Student: Which surface of the target, an MCBG-like protein from Bacteroidota, does this 66-residue minibinder cover?

Tutor: Its two helices lie across strands bearing isoleucines and acidic side chains, and reach neighboring loops, one with a phenylalanine and a leucine. All structures and outcomes here are predictions, unsupported by experiment.

Student: The target sequence is: MENLINIDVVFEKLSLFNQTLRNREFDGCIFRNCDFSGSDLSNNTFTDCEFHNCNLGMAKLRETGLKTVSFTSCKLIGVRFDETEEFLFSVSFDNSILDYACFENKKMPKTTFSYCSLRETIFIGANLTDSDFDHCNLEGAIFNETELKECDFTTAYNFAIDPEFNPMKKAKFSTEALPSLLTKYDIKII

The starting binder is: GIDLSKLDDKQRRFIEKQKVKLELYIAEALEDLESGELDEEETRAKIRAGVEKFLNKLEAVAESAQ

Modelled complex:
Amino acid sequence: MENLINIDVVFEKLSLFNQTLRNREFDGCIFRNCDFSGSDLSNNTFTDCEFHNCNLGMAKLRETGLKTVSFTSCKLIGVRFDETEEFLFSVSFDNSILDYACFENKKMPKTTFSYCSLRETIFIGANLTDSDFDHCNLEGAIFNETELKECDFTTAYNFAIDPEFNPMKKAKFSTEALPSLLTKYDIKII
Amino acid sequence: GIDLSKLDDKQRRFIEKQKVKLELYIAEALEDLESGELDEEETRAKIRAGVEKFLNKLEAVAESAQ
Repeated sequence: MENLINIDVVFEKLSLFNQTLRNREFDGCIFRNCDFSGSDLSNNTFTDCEFHNCNLGMAKLRETGLKTVSFTSCKLIGVRFDETEEFLFSVSFDNSILDYACFENKKMPKTTFSYCSLRETIFIGANLTDSDFDHCNLEGAIFNETELKECDFTTAYNFAIDPEFNPMKKAKFSTEALPSLLTKYDIKII
Repeated sequence: GIDLSKLDDKQRRFIEKQKVKLELYIAEALEDLESGELDEEETRAKIRAGVEKFLNKLEAVAESAQ
């Protein structure tokens, strides 16, 4: 990948396993079946890009811009999105594995997670106002001082969220999941 | 001297997106100045850096059109 600026390019079966790719611009690009696992993708910018069936596990994205980027059927295990460029950060995830990923302190309102695994994912200090967790597994996910106003958790499961430390005005929960907001009180619900 | 006469439609769309991003970047820097998160020197440096990055992208696209 020699070009510094890539516009409307489709990358198929690209492998950058444990390799470094930096200082590139991708606009309107589609990545299919690519292996970015363990790669250093720092200081890039992805705008209006789609990733399909890609492995980005443990990829480094330090100061990389993700501006209107979608991930479908991707592995994003351990990815530190907290290290990405803040300016215009906007992502969506569908049918993807984000276990152990980090969104600490990210400003990410109106973010959609659909059919995702979010086990042990870190959301400490994130702003997720008006975000959706549609059919997501949130087992062990960490919400602390996380802005959850207007979030939709109605189809999410396995979460434990303390309302005392996570503002959640107008957030939606299923009736069945309400006990998940009371975990800290160690009460018995039948 | 950057020659833009040979840009195709997708390159032109890319440049227009970069212009909008630069405008938003400058607006954010000015808001940070007003809130006190940046001083005047830091703000000027940030804006200068944004403009330089925009011009470098413009030059790179123009070179690829040749």

What does L24→R do?

Tutor: Binder L24, in the first helix, rests against target F87 and L88. The substitution is expected to reduce affinity sharply, and no reliable pose emerges. A charged side chain probably suits that hydrophobic loop poorly.

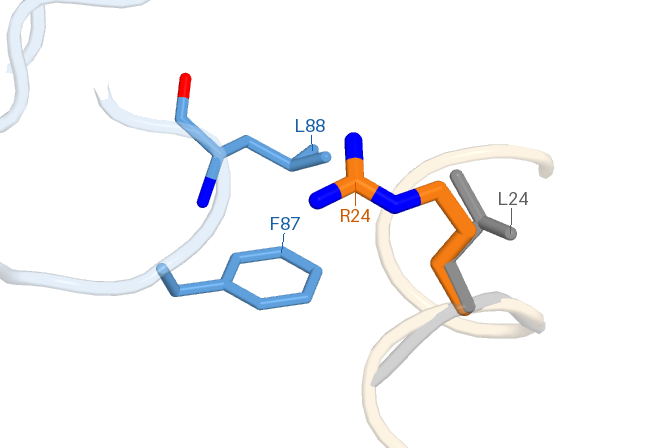
L24→R overlaid on the earlier pose near target F87 and L88, with the old side chain gray, the new one orange and target residues blue. These views use one predicted model apiece and draw its polar contacts as dashes; the text follows the consensus of the predictions, so the two can differ.

Student: And K17→T + Q18→E, also on the starting binder?

Tutor: Binder K17 forms salt bridges with target D27 and D48, while Q18 grazes target E25. Computed binding goes far down, leaving the placement uncertain. Removing a positive charge and adding a negative one likely disfavors this acidic surface.

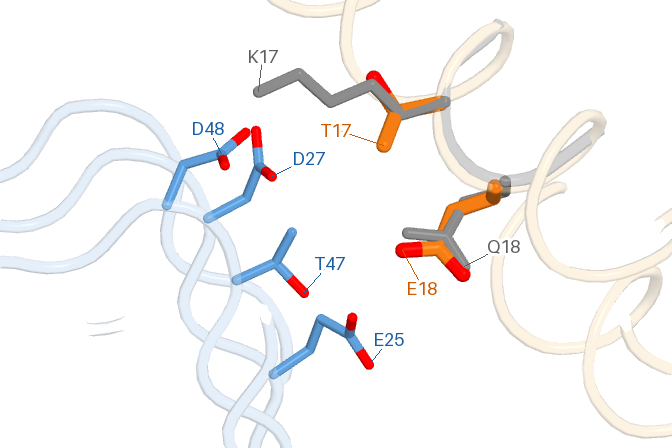
K17→T + Q18→E overlaid on the earlier pose, with target E25, D27, T47 and D48.

Student: What about F14→A + L24→M + Y25→N?

Tutor: Binder F14 covers target I5, I7, E25 and D27, while L24 and Y25 meet the target's F87 loop. The predicted loss is large, with no dependable pose. Losing both aromatic rings may remove too much packing, though no substitution is isolated.

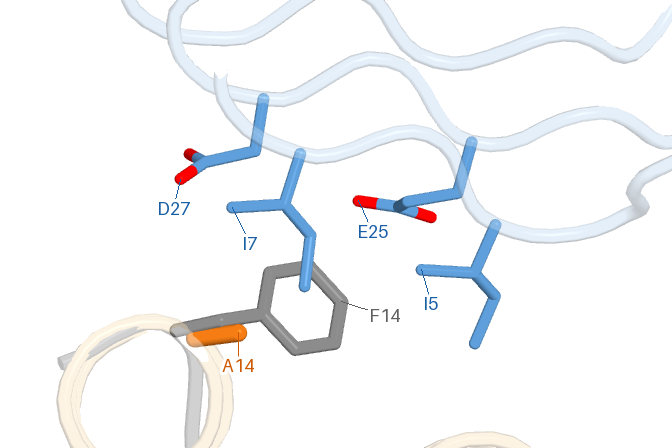
F14→A overlaid on the earlier pose, with target I5, I7, E25 and D27.

Student: How does K6→G + Q11→E + K57→R fare?

Tutor: Binder K6 has no lasting contact, Q11 brushes target I7, and K57, in the second helix, pairs with target E25. The modelled interface deteriorates. The binder sits differently, with E11 against target F87 and R57 bridging to target D27 and D48. Those pairings apparently do not make up for the original arrangement, so the start remains the working design.

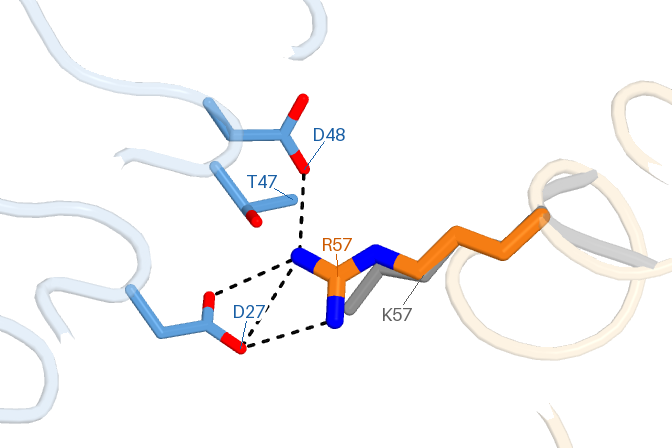
K57→R with target D27, T47 and D48, the old binder overlaid on the new pose.

Student: What happens with Y25→F + A60→I?

Tutor: Binder Y25 leans on target F87, and A60, in the second helix, scarcely reaches target I5. Computed binding goes up, making this the working design. F25 keeps the F87 contact and I60 packs against target L4 and I5, although binder K10 loses contact with target D8. The larger hydrophobic side chain at 60 plausibly fills a gap, but either substitution could contribute.

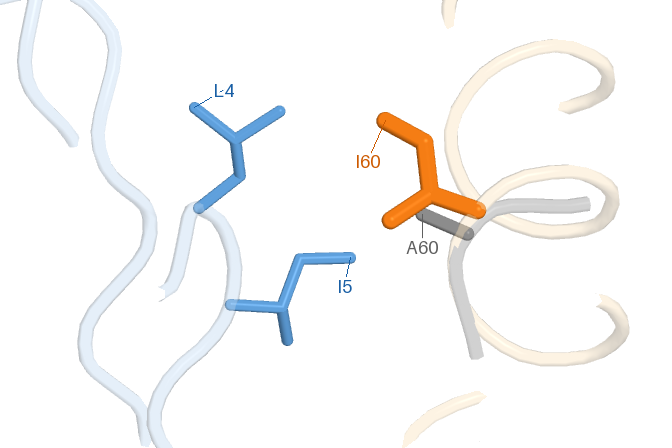
A60→I with target L4 and I5.

Student: And R13→L on that design?

Tutor: Binder R13 makes a salt bridge with target D8. This substitution alone brings a large predicted loss, and the pose becomes unreliable. Leucine cannot pair with aspartate, which suggests that the bridge is an important anchor.

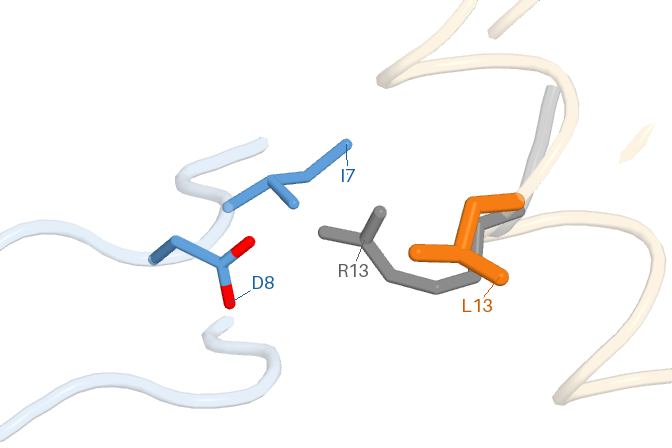
R13→L with target I7 and D8.

Student: What of G1→M + L24→R + K57→L?

Tutor: Binder G1 has no stable contact, L24 now only skims target F87, and K57 lies against target I5 while pairing with E25. Computed binding drops steeply, without a settled pose. The lost salt bridge may add to the cost of R24, which was already unfavorable alone.

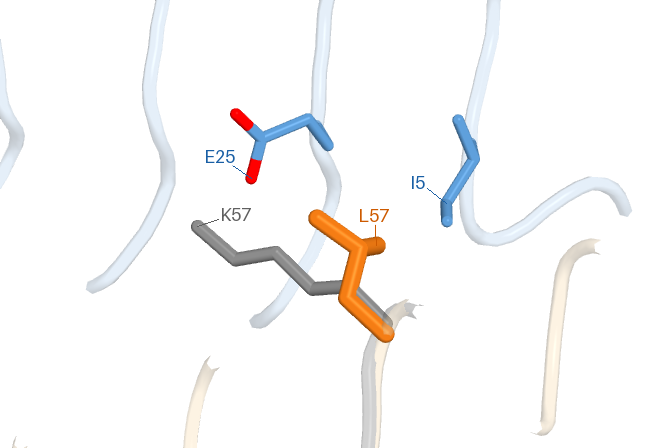
K57→L overlaid on the earlier pose, with target I5 and E25.

Student: How about F25→L + K57→A?

Tutor: Binder F25 touches target F87, and K57 contacts target I5 and E25. The pair is expected to reduce affinity greatly, and no placement is convincing. Alanine offers neither lysine's reach nor its charge, and leucine may fit F87 less well than a ring does.

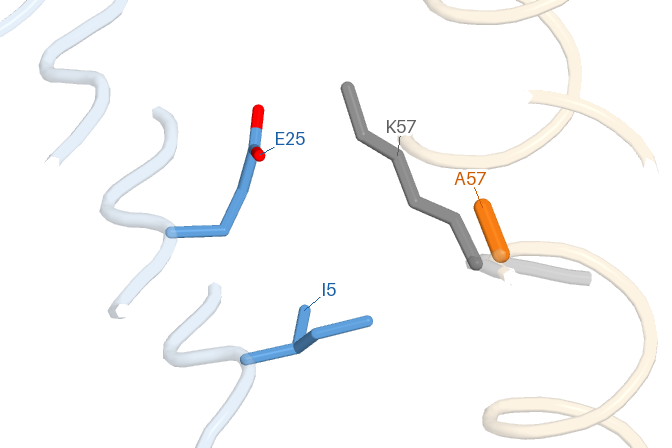
K57→A overlaid on the earlier pose, with target I5 and E25.

Student: What does F14→W + E28→Q give?

Tutor: Binder F14 spans target I5, I7, E25 and D27, and E28 rests on target F87. The modelled interface deteriorates badly. W14 retains I5, I7 and D27 and hydrogen-bonds to D27, but leaves E25, while Q28 has no persistent contact. Binder R13 also loses its bridge to target D8, and Q18 its hydrogen bond to target E25, though K10 regains contact with D8. The bulkier ring may disturb its neighbors.

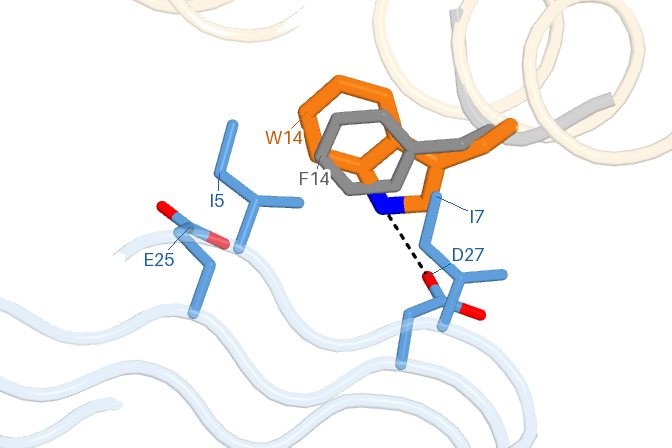
F14→W with target I5, I7, E25 and D27.

Student: And F14→A + F25→L + E28→R?

Tutor: Binder F14 sits on that same strand patch, while F25 and E28 contact target F87. A large predicted loss follows, with no trustworthy pose. As before, stripping rings from both patches probably costs too much packing, and the role of the charge reversal is unclear.

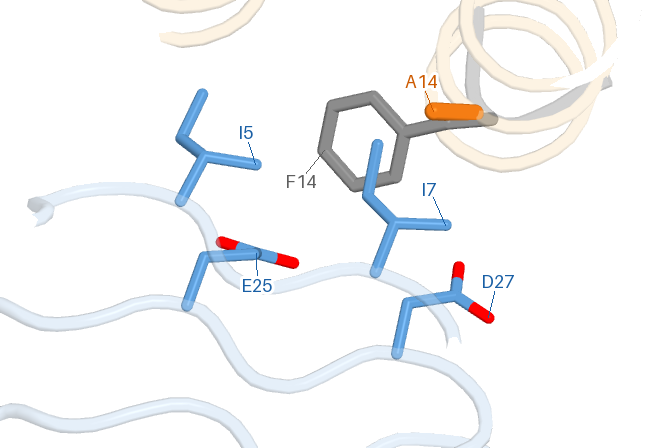
F14→A overlaid on the earlier pose, with target I5, I7, E25 and D27.

Student: What about K10→E + F25→Y + E28→M?

Tutor: Binder K10 lies along target I7 and hydrogen-bonds to its backbone, and the other two touch target F87. Computed binding falls heavily, and the pose is unresolved. Tyrosine at 25 was compatible with the starting pose, so repulsion between E10 and target D8 is a likelier cause, although M28 may matter too.

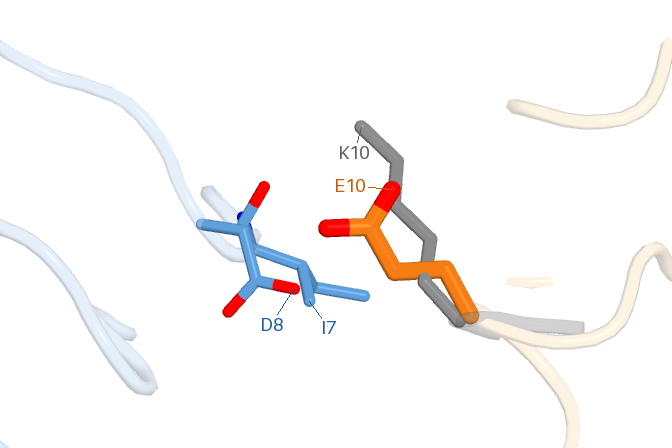
K10→E overlaid on the earlier pose, with target I7 and D8.

Student: What does S64→Q do?

Tutor: Binder S64, near the end of the second helix, makes no consistent contact. The substitution is expected to enhance affinity and joins the working design. Q64 rests against target N3 and hydrogen-bonds to the backbone of L4 and I5. Glutamine's extra length presumably reaches groups that serine cannot.

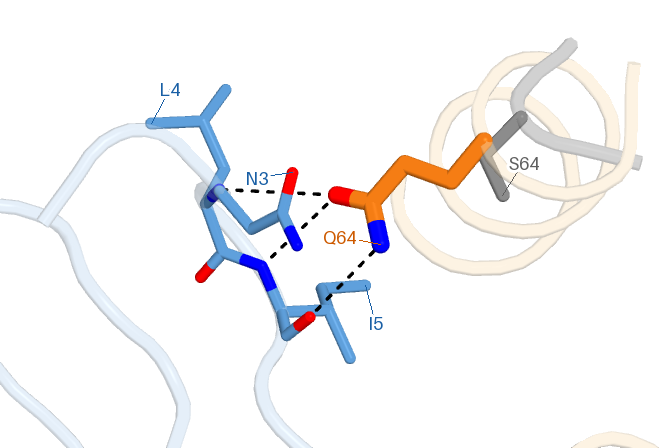
S64→Q with target N3, L4 and I5.

Student: How does E28→K + I60→A + Q64→S compare?

Tutor: Binder E28 meets target F87, while I60 and Q64 engage the target's N3 to I5 stretch. The modelled interface deteriorates severely. The pose shifts, K28 and S64 hold no regular contacts, A60 hardly reaches target I5, and binder K21 stops packing against target T47. Shortening both second-helix side chains likely loosens that end, though K28 could share the blame.

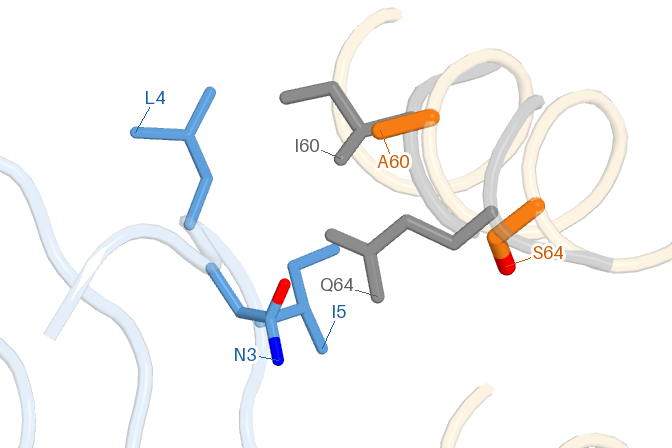
I60→A + Q64→S with target N3, L4 and I5.

Student: And Q11→D + F14→M?

Tutor: Binder Q11 lightly touches target I7, beside the patch under F14. Computed binding goes down substantially, with no clear placement. Flexible methionine may replace the flat ring poorly, and aspartate adds negative charge near an acidic surface.

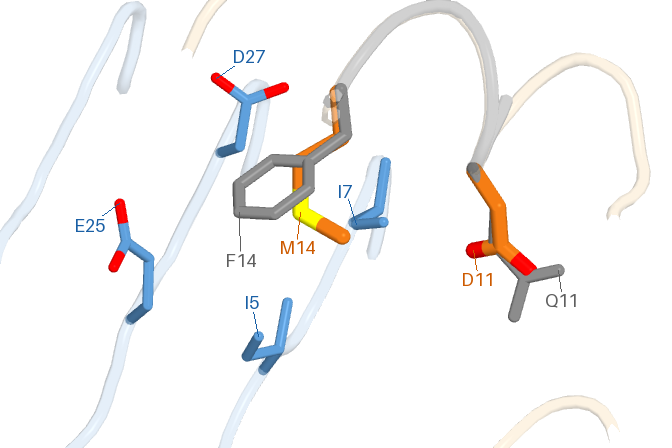
Q11→D + F14→M overlaid on the earlier pose, with target I5, I7, E25 and D27.

Student: What happens with K21→F + E23→A + F25→Y?

Tutor: Binder K21 packs against target T47 and hydrogen-bonds to it, E23 has no steady partner on the target, and F25 touches target F87. The result is a predicted gain, and all three substitutions carry forward. F21 contacts target T47, K67 and L88, Y25 stays on F87, and A23 remains uninvolved. Binder L24 also settles against target F87. Broader packing by F21 is a plausible reason, though it is not tested alone.

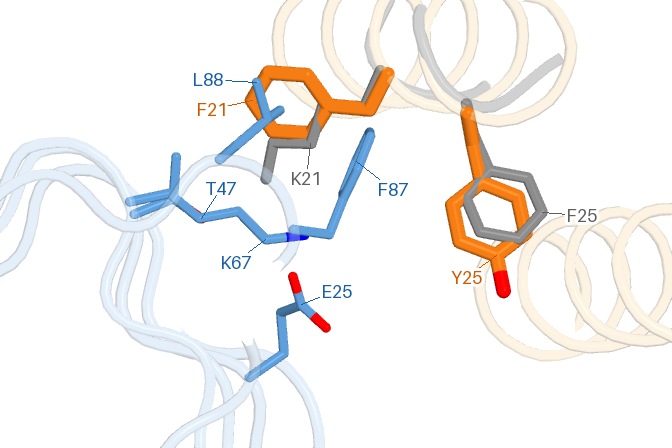
K21→F + F25→Y with target E25, T47, K67, F87 and L88.

Student: Which design comes out best overall?

Tutor: That one, which differs from the start by K21→F + E23→A + A60→I + S64→Q. Its interface is confidently modelled, and its predicted binding is far better than the start's.

Its sequence is: GIDLSKLDDKQRRFIEKQKVFLALYIAEALEDLESGELDEEETRAKIRAGVEKFLNKLEIVAEQAQ

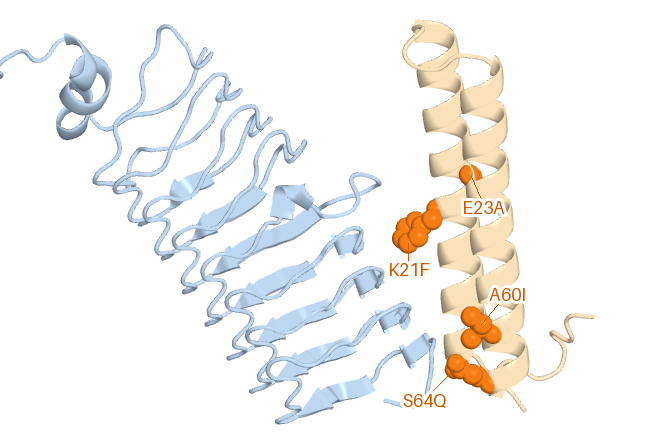
The final complex, with the target pale blue, the binder pale orange and side chains that differ from the start as orange spheres.

Student: So what does this target want from a binder?

Tutor: The predictions favor hydrophobic packing flanked by positive charges. On the binder's first helix, that means phenylalanine at 14 over target I5 and I7, phenylalanine at 21 against target T47, K67 and L88, and leucine at 24 with an aromatic ring at 25 by target F87. Binder K10 holds the backbone of target I7, R13 pairs with target D8, and K17 with target D27 and D48.

On the second helix, they favor lysine at 57 for target E25, isoleucine at 60 for target L4 and I5, and glutamine at 64 for the backbone there.

They disfavor arginine at 24 and leucine at 13. Designs that resize F14, shorten 60 and 64, replace the interface lysines at 10, 17 or 57, or add acidic residues near the target's carboxylates also fare poorly, although that evidence comes from combined substitutions.